Q: A phenylalanine sits amid the helical binding site of this target, an ArsR family transcriptional regulator from Sebaldella.

The target sequence is: MISKILKCIAQEDVLRILNLINCKKTISEDELNEVLNMPSFEIHKHIKELINLEVIIDREIDRKEVYFFNSAFVKKFKFFEVLMNELENENLYVLDMRNLRK

The starting minibinder, of 93 residues, is: SSYKYIDALIAAAMALAKRKKSSKSLERIISLLAKIIDEIDDEDDFDELARVLASGDKAALRKFAKSMEKKYGPGLGKIFDKLIKVLFDDDDD

Co-folded model of the target and the binder:
């Protein structure tokens, strides 16, 4: 289980998605599409994979589907917070965060 | 219980990779660690790997990698060879 999660997370496109979730805490697929230069079908595929691995949860809020980290996953795997903090400091992910905040 | 070694292992590897100042190595390190986790089935081996990574000692990691290759086979030895390169090779300094 954990090796499948790590293999999923080891993808640059997935790390970019996770960084934006970390930055905004809850995010929609539309917001991800606006920031990432990534085909929407790939974003959707990665989101489904992250949900299946129980890394993120989807919820409907105000008739919008939003994504956020699964608190059980974050509590169980302390390395994840360290990883998210490292992403915030790297150039590619800093640019994504600036685009999200516009 | 068994997941606490994963936290220590990844934290040690990320701290070592941070000293190399290479952002593109995060994906490779995580991928290689995932493959090592698939191959190793002894908690003592995970503990020793975390200790060796935390030491930052390339020679110690190479020696540990040889013992893991002997115990688990040449496929794991090749994964460790790649990990050592990512963690210790000079690239664009």
């Amino acid at each position: 289980m954990i090796s499948k999660i790590l293999k999923c997370i080891a993808q640059e496109d997935v790390l970019r998605i996770l960084n934006l979730i970390n930055c905004k805490k809850t995010i929609s697929e539309d917001e991800l599409n606006e920031v990432l230069n990534m085909p929407s079908f790939e974003i959707h595929k990665h989101i489904k994979e992250l949900i299946n691995l129980e890394v993120i949860i989807d919820r409907e809020i105000d008739r919008k589907e939003v994504y956020f980290f699964n608190s059980a996953f974050v509590k169980k795997f302390k390395f994840f917070e360290v990883l998210m903090n490292e992403l915030e400091n790297e150039n590619l992910y800093v640019l994504d965060m600036r685009n999200l905040r516009k | 219980s068994s997941y606490k070694y994963i936290d220590a292992l990844i934290a040690a590897a990320m701290a070592l990779a941070k000293r190399k100042k290479s952002s593109k190595s995060l994906e490779r390190i995580i991928s290689l660690l995932a493959k090592i986790i698939d191959e190793i089935d002894d908690e003592d081996d995970f503990d020793e790997l975390a200790r060796v990574l935390a030491s930052g000692d390339k020679a110690a990691l190479r020696k540990f990698a040889k013992s893991m290759e002997k115990k688990y086979g040449p496929g794991l030895g090749k994964i460790f060879d790649k990990l050592i390169k990512v963690l210790f090779d000079d690239d664009d300094d």

How do they meet?

A: That phenylalanine, F79, lies against I6 and I10 on binder helix 1, and its backbone forms a hydrogen bond with binder D7. Binder helix 2 covers target L6 and A10. All structures and binding effects here are computational judgments from a predictive model, not measurements. Each trial mutates the template, the best binder so far.

Q: What does L26→H + E27→R do?

A: Computed binding is about level, so the template stays. On helix 2, H26 hydrogen-bonds to target E90, which leucine only grazed. R27 removes a like-charge pairing with target E12 but loses a hydrogen bond to target Y93, while binder M14 leaves target V82 and L83. Gains and losses may cancel.

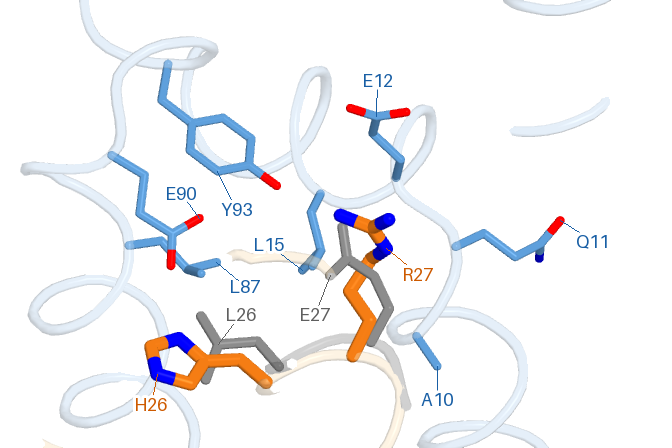
L26→H + E27→R, with old side chains gray, new ones orange, and target residues, including E12, E90 and Y93, blue. Here and below, any dashes link polar atoms that lie close in one sampled model; some don't hold up in repeat predictions, and the text doesn't count them.

Q: And A11→V, on helix 1?

A: Predicted affinity increases greatly, and this becomes the template. Alanine had no stable contact, whereas valine reaches target K78 and F79. Binder M14 also gains F79, though I6 loses it. The branched side chain probably fills space that alanine left open.

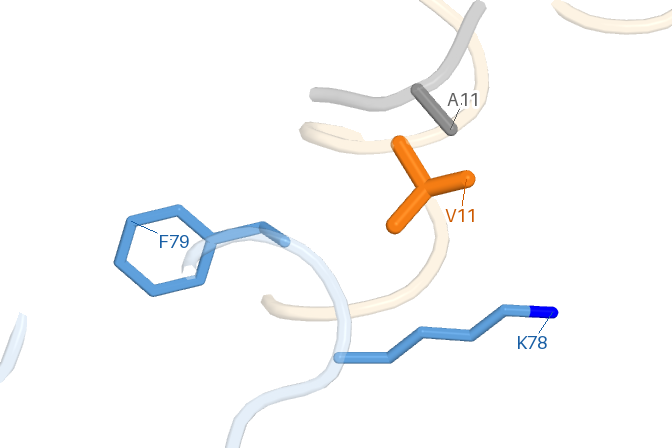
A11→V beside target K78 and F79.

Q: How does the neighbouring mutation I10→Y fare?

A: Computed binding goes down sharply. Isoleucine rested on target L6 and F79; tyrosine keeps F79 but trades L6 for V82 and L83. Binder V11 and M14 both lose F79, suggesting that the ring crowds its neighbours.

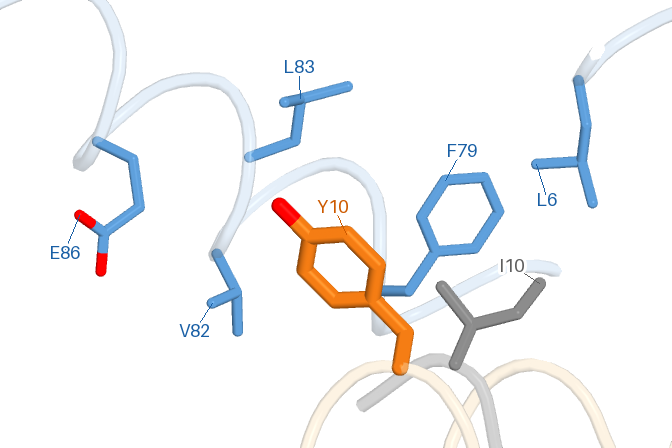
I10→Y among target L6, F79, V82 and L83.

Q: What about E27→Y?

A: The predicted effect is negative. Tyrosine keeps contact with target E12 and L15, adds A10 and removes the charge repulsion. That looks favorable, so the contacts don't explain the decline.

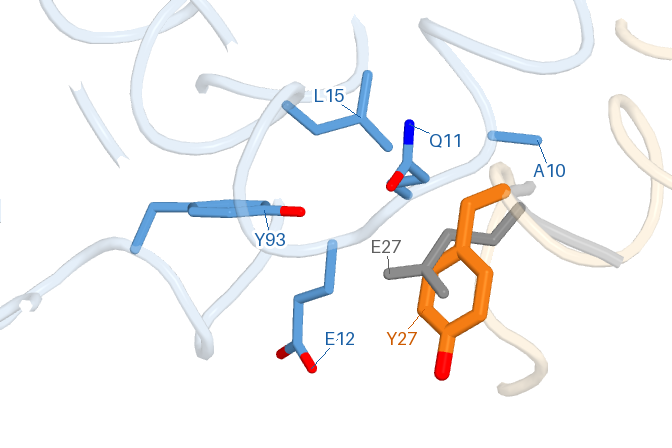
E27→Y near target A10, E12 and L15.

Q: What happens with I10→W?

A: There is a large decrease in predicted affinity. Like tyrosine, tryptophan gives up target L6 for V82 and L83, and binder V11 and M14 come away from target F79. A bulky aromatic seems to fit this spot poorly.

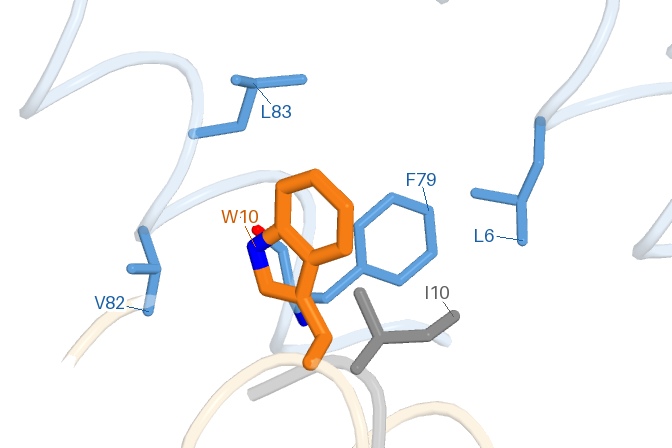
I10→W with target L6, F79, V82 and L83.

Q: And V11→A + E27→M?

A: Computed binding goes down. Methionine adds target A10 and Q11 to the contacts glutamate made, but alanine surrenders target K78 and F79. Given the earlier trial of A11→V alone, losing valine is the likely cost; methionine's own effect is uncertain.

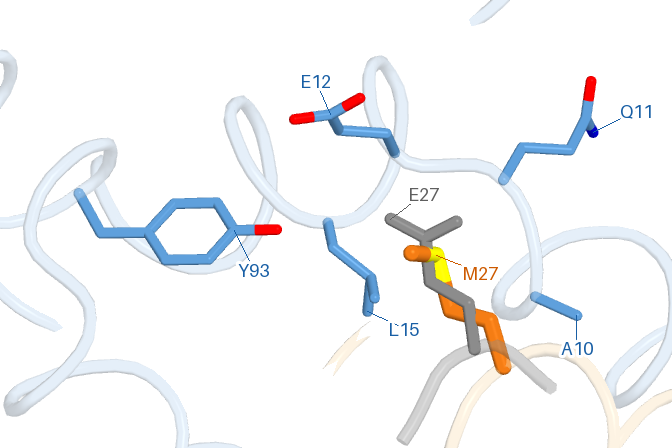
E27→M against target A10, Q11, E12 and L15.

Q: How does I10→T turn out?

A: Its predicted effect is strongly negative. Threonine branches like isoleucine but is shorter and polar. It holds target F79 without reaching L6, and its hydroxyl probably suits this oily patch badly.

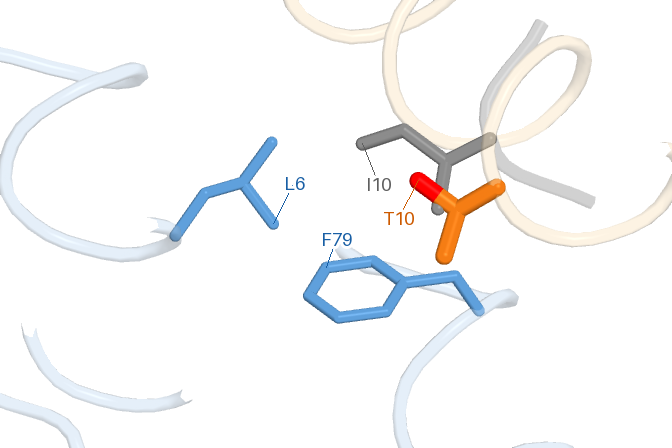
I10→T beside target L6 and F79.

Q: What comes of K18→Y + I37→T?

A: Predicted affinity decreases steeply, and the binder can no longer be placed reliably. In the template, K18 on helix 1 forms a salt bridge with target E86, while I37 on helix 2 skims target I2, S3 and L6. With no trustworthy new contacts, neither mutation can be singled out.

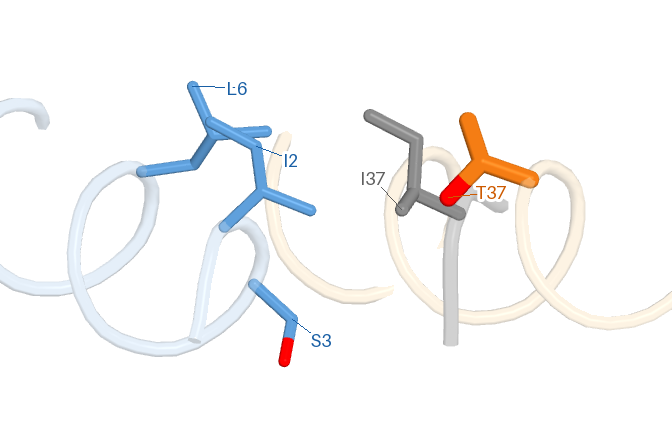
I37→T with target I2, S3 and L6.

Q: And I10→A?

A: Computed binding goes down a long way. Alanine still touches target F79 but loses L6. A lone methyl group is presumably too short to span both, as isoleucine does.

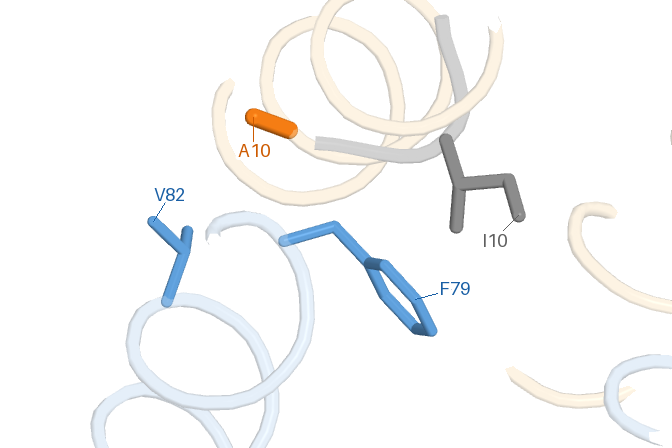
I10→A near target F79 and V82, with the old binder overlaid on the new pose.

Q: What does I10→V + G75→K give?

A: Predicted affinity decreases. Valine, one carbon smaller, retains target F79 but not L6, and binder M14 loses F79. Binder position 75, on helix 5, has no lasting target contact either way. The contacts point to valine, but this trial cannot separate the two.

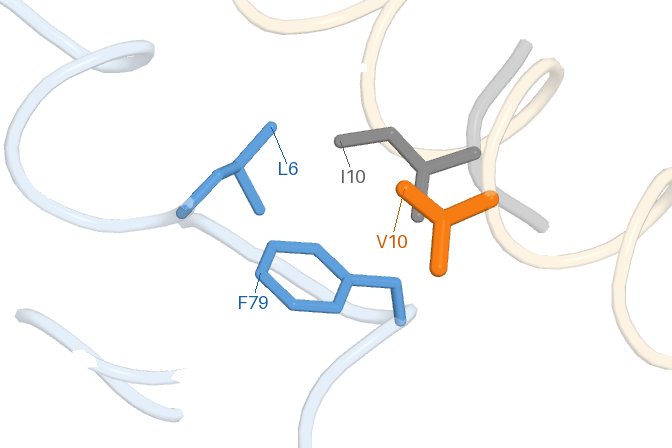
I10→V next to target L6 and F79.

Q: How about Y3→E + I30→M?

A: The predicted effect is positive, and both mutations join V11 in the template. On helix 1, tyrosine lay against target K76 and F77; glutamate keeps F77 and forms a salt bridge with K76. On helix 2, the longer, flexible methionine retains target L6, A10 and L83 while adding I9 and L15. Charge pairing, fuller packing or both could be responsible.

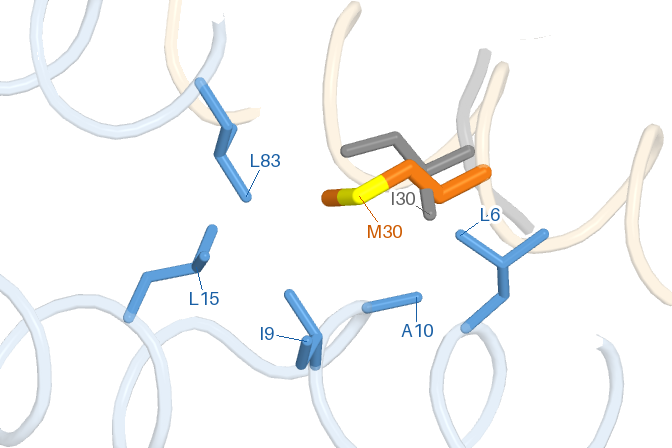
I30→M among target L6, I9, A10, L15 and L83.

Q: What follows from M30→Q?

A: Computed binding goes down heavily, leaving no dependable bound arrangement. Glutamine is about as long as methionine, but its amide needs hydrogen-bond partners, which the nonpolar target side chains around methionine cannot supply. That mismatch is the probable cause.

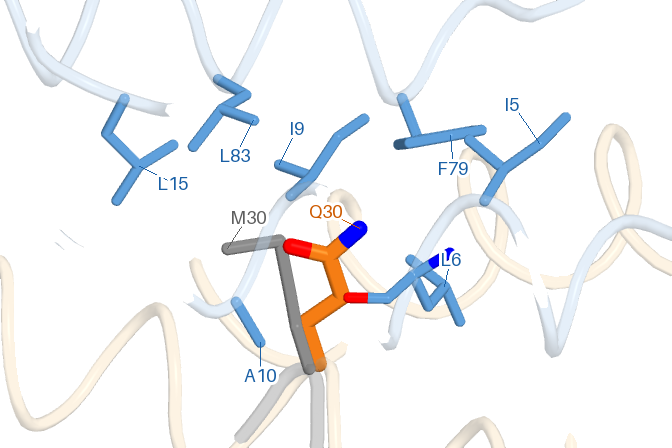
M30→Q overlaid on the earlier design's pose, with target L6, I9, L15 and L83.

Q: And M14→L + E27→I?

A: Computed binding goes up, and the template takes both. On helix 1, leucine keeps methionine's contacts with target V82 and L83 and adds F79. Isoleucine removes the negative charge beside target E12 and adds Q11. Elsewhere, binder K21 meets target E90, and binder S23 hydrogen-bonds to target E12. Neither mutation is isolated, and E27→Y suggests that removing the charge is not enough.

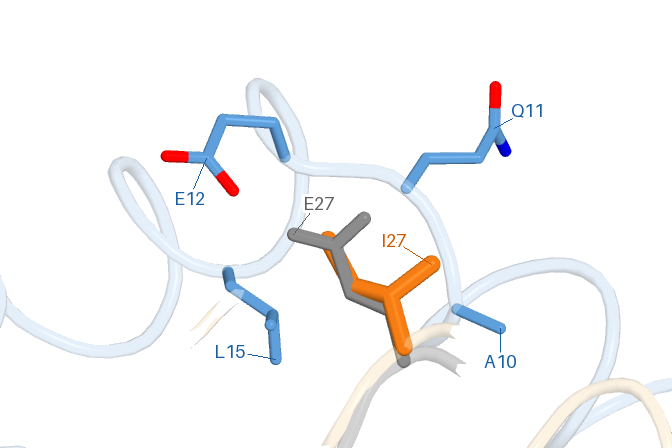
E27→I against target A10, Q11, E12 and L15.

Q: Where does I10→M + V11→W lead?

A: To a strongly negative predicted effect. Both positions keep their target partners, but binder K18, K21 and S23 lose their respective contacts with target E86, E90 and E12, as a few others form. Added bulk may shift the binder, though the contacts leave the cause unclear.

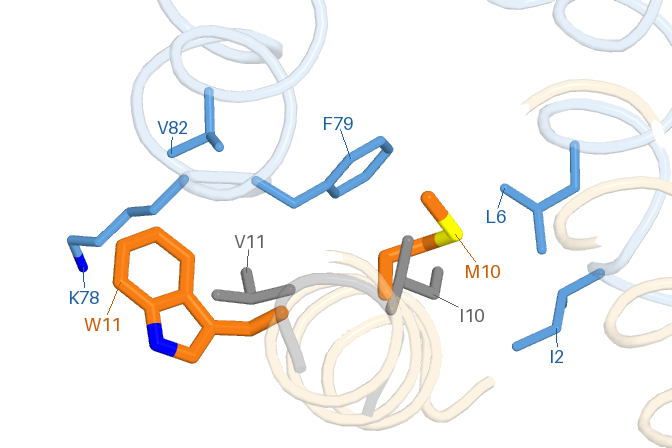
I10→M + V11→W with target L6, K78, F79 and V82.

Q: What about I10→V + K18→S?

A: Predicted affinity is essentially unchanged, and the template stays. Here valine touches both target L6 and F79, which may be why it is tolerated. Serine only brushes target E86, where lysine rested, so that contact seems dispensable in this setting.

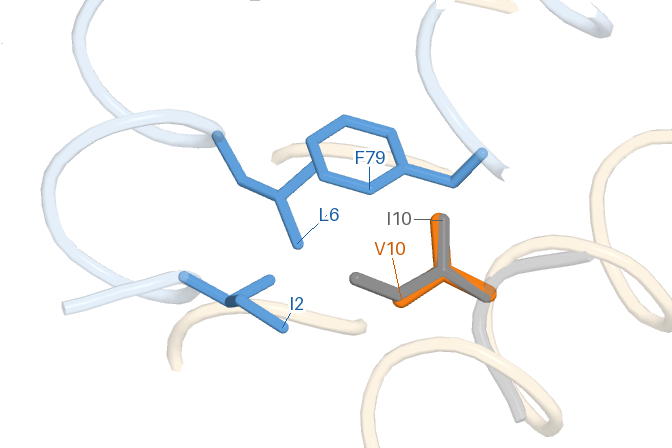
I10→V near target I2, L6 and F79.

Q: And A34→R + D38→N, on helix 2?

A: Computed binding goes down. Arginine keeps alanine's contacts and hydrogen-bonds to the backbone of target S3, but brings positive charge close to target K7. Asparagine preserves aspartate's hydrogen bond to S3 while losing its salt bridge to K7. Together they probably spoil the charge match there.

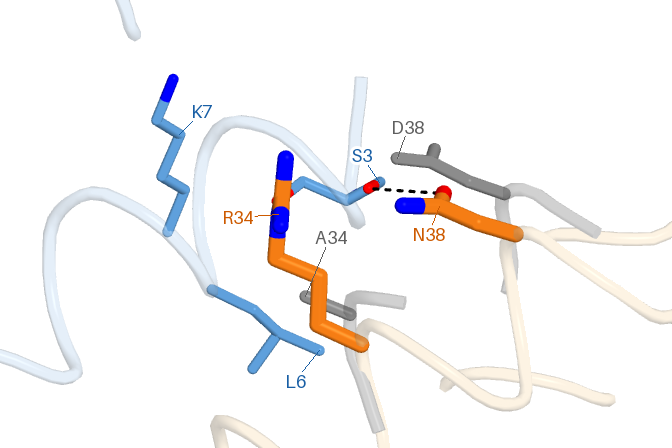
A34→R + D38→N beside target S3, L6 and K7.

Q: Which design is best overall?

A: The one carrying Y3→E + A11→V + M14→L + E27→I + I30→M. Its predicted affinity is far above the starting design's, and its interface is modelled with confidence.

Its sequence is: SSEKYIDALIVAALALAKRKKSSKSLIRIMSLLAKIIDEIDDEDDFDELARVLASGDKAALRKFAKSMEKKYGPGLGKIFDKLIKVLFDDDDD

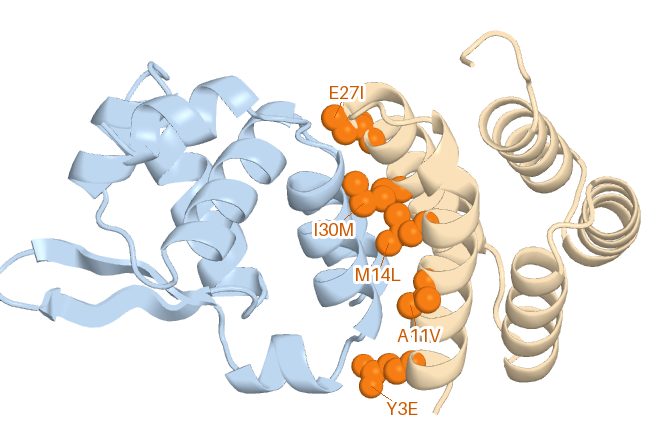
The whole final complex, with the target pale blue, the binder pale orange and side chains that differ from the start as orange spheres.

Q: So what does this target want from a binder?

A: The predictions favor medium-sized nonpolar side chains at the centre. Binder I10 spans target L6 and F79, while binder V11, the clearest single gain, joins L14 over target F79 and V82. Binder M30 reaches target I9, L15 and L83, with binder I27 alongside near target E12, although L14, I27 and M30 each arrive in paired mutations.

Around that centre, they favor complementary polar groups: binder E3 by target K76, binder D38 by target K7, and binder D7 on the backbone of target K78 and F79. They argue against aromatic, tiny or polar residues at binder position 10, a polar amide at 30, tyrosine at 27, and probably a more positive surface facing target K7.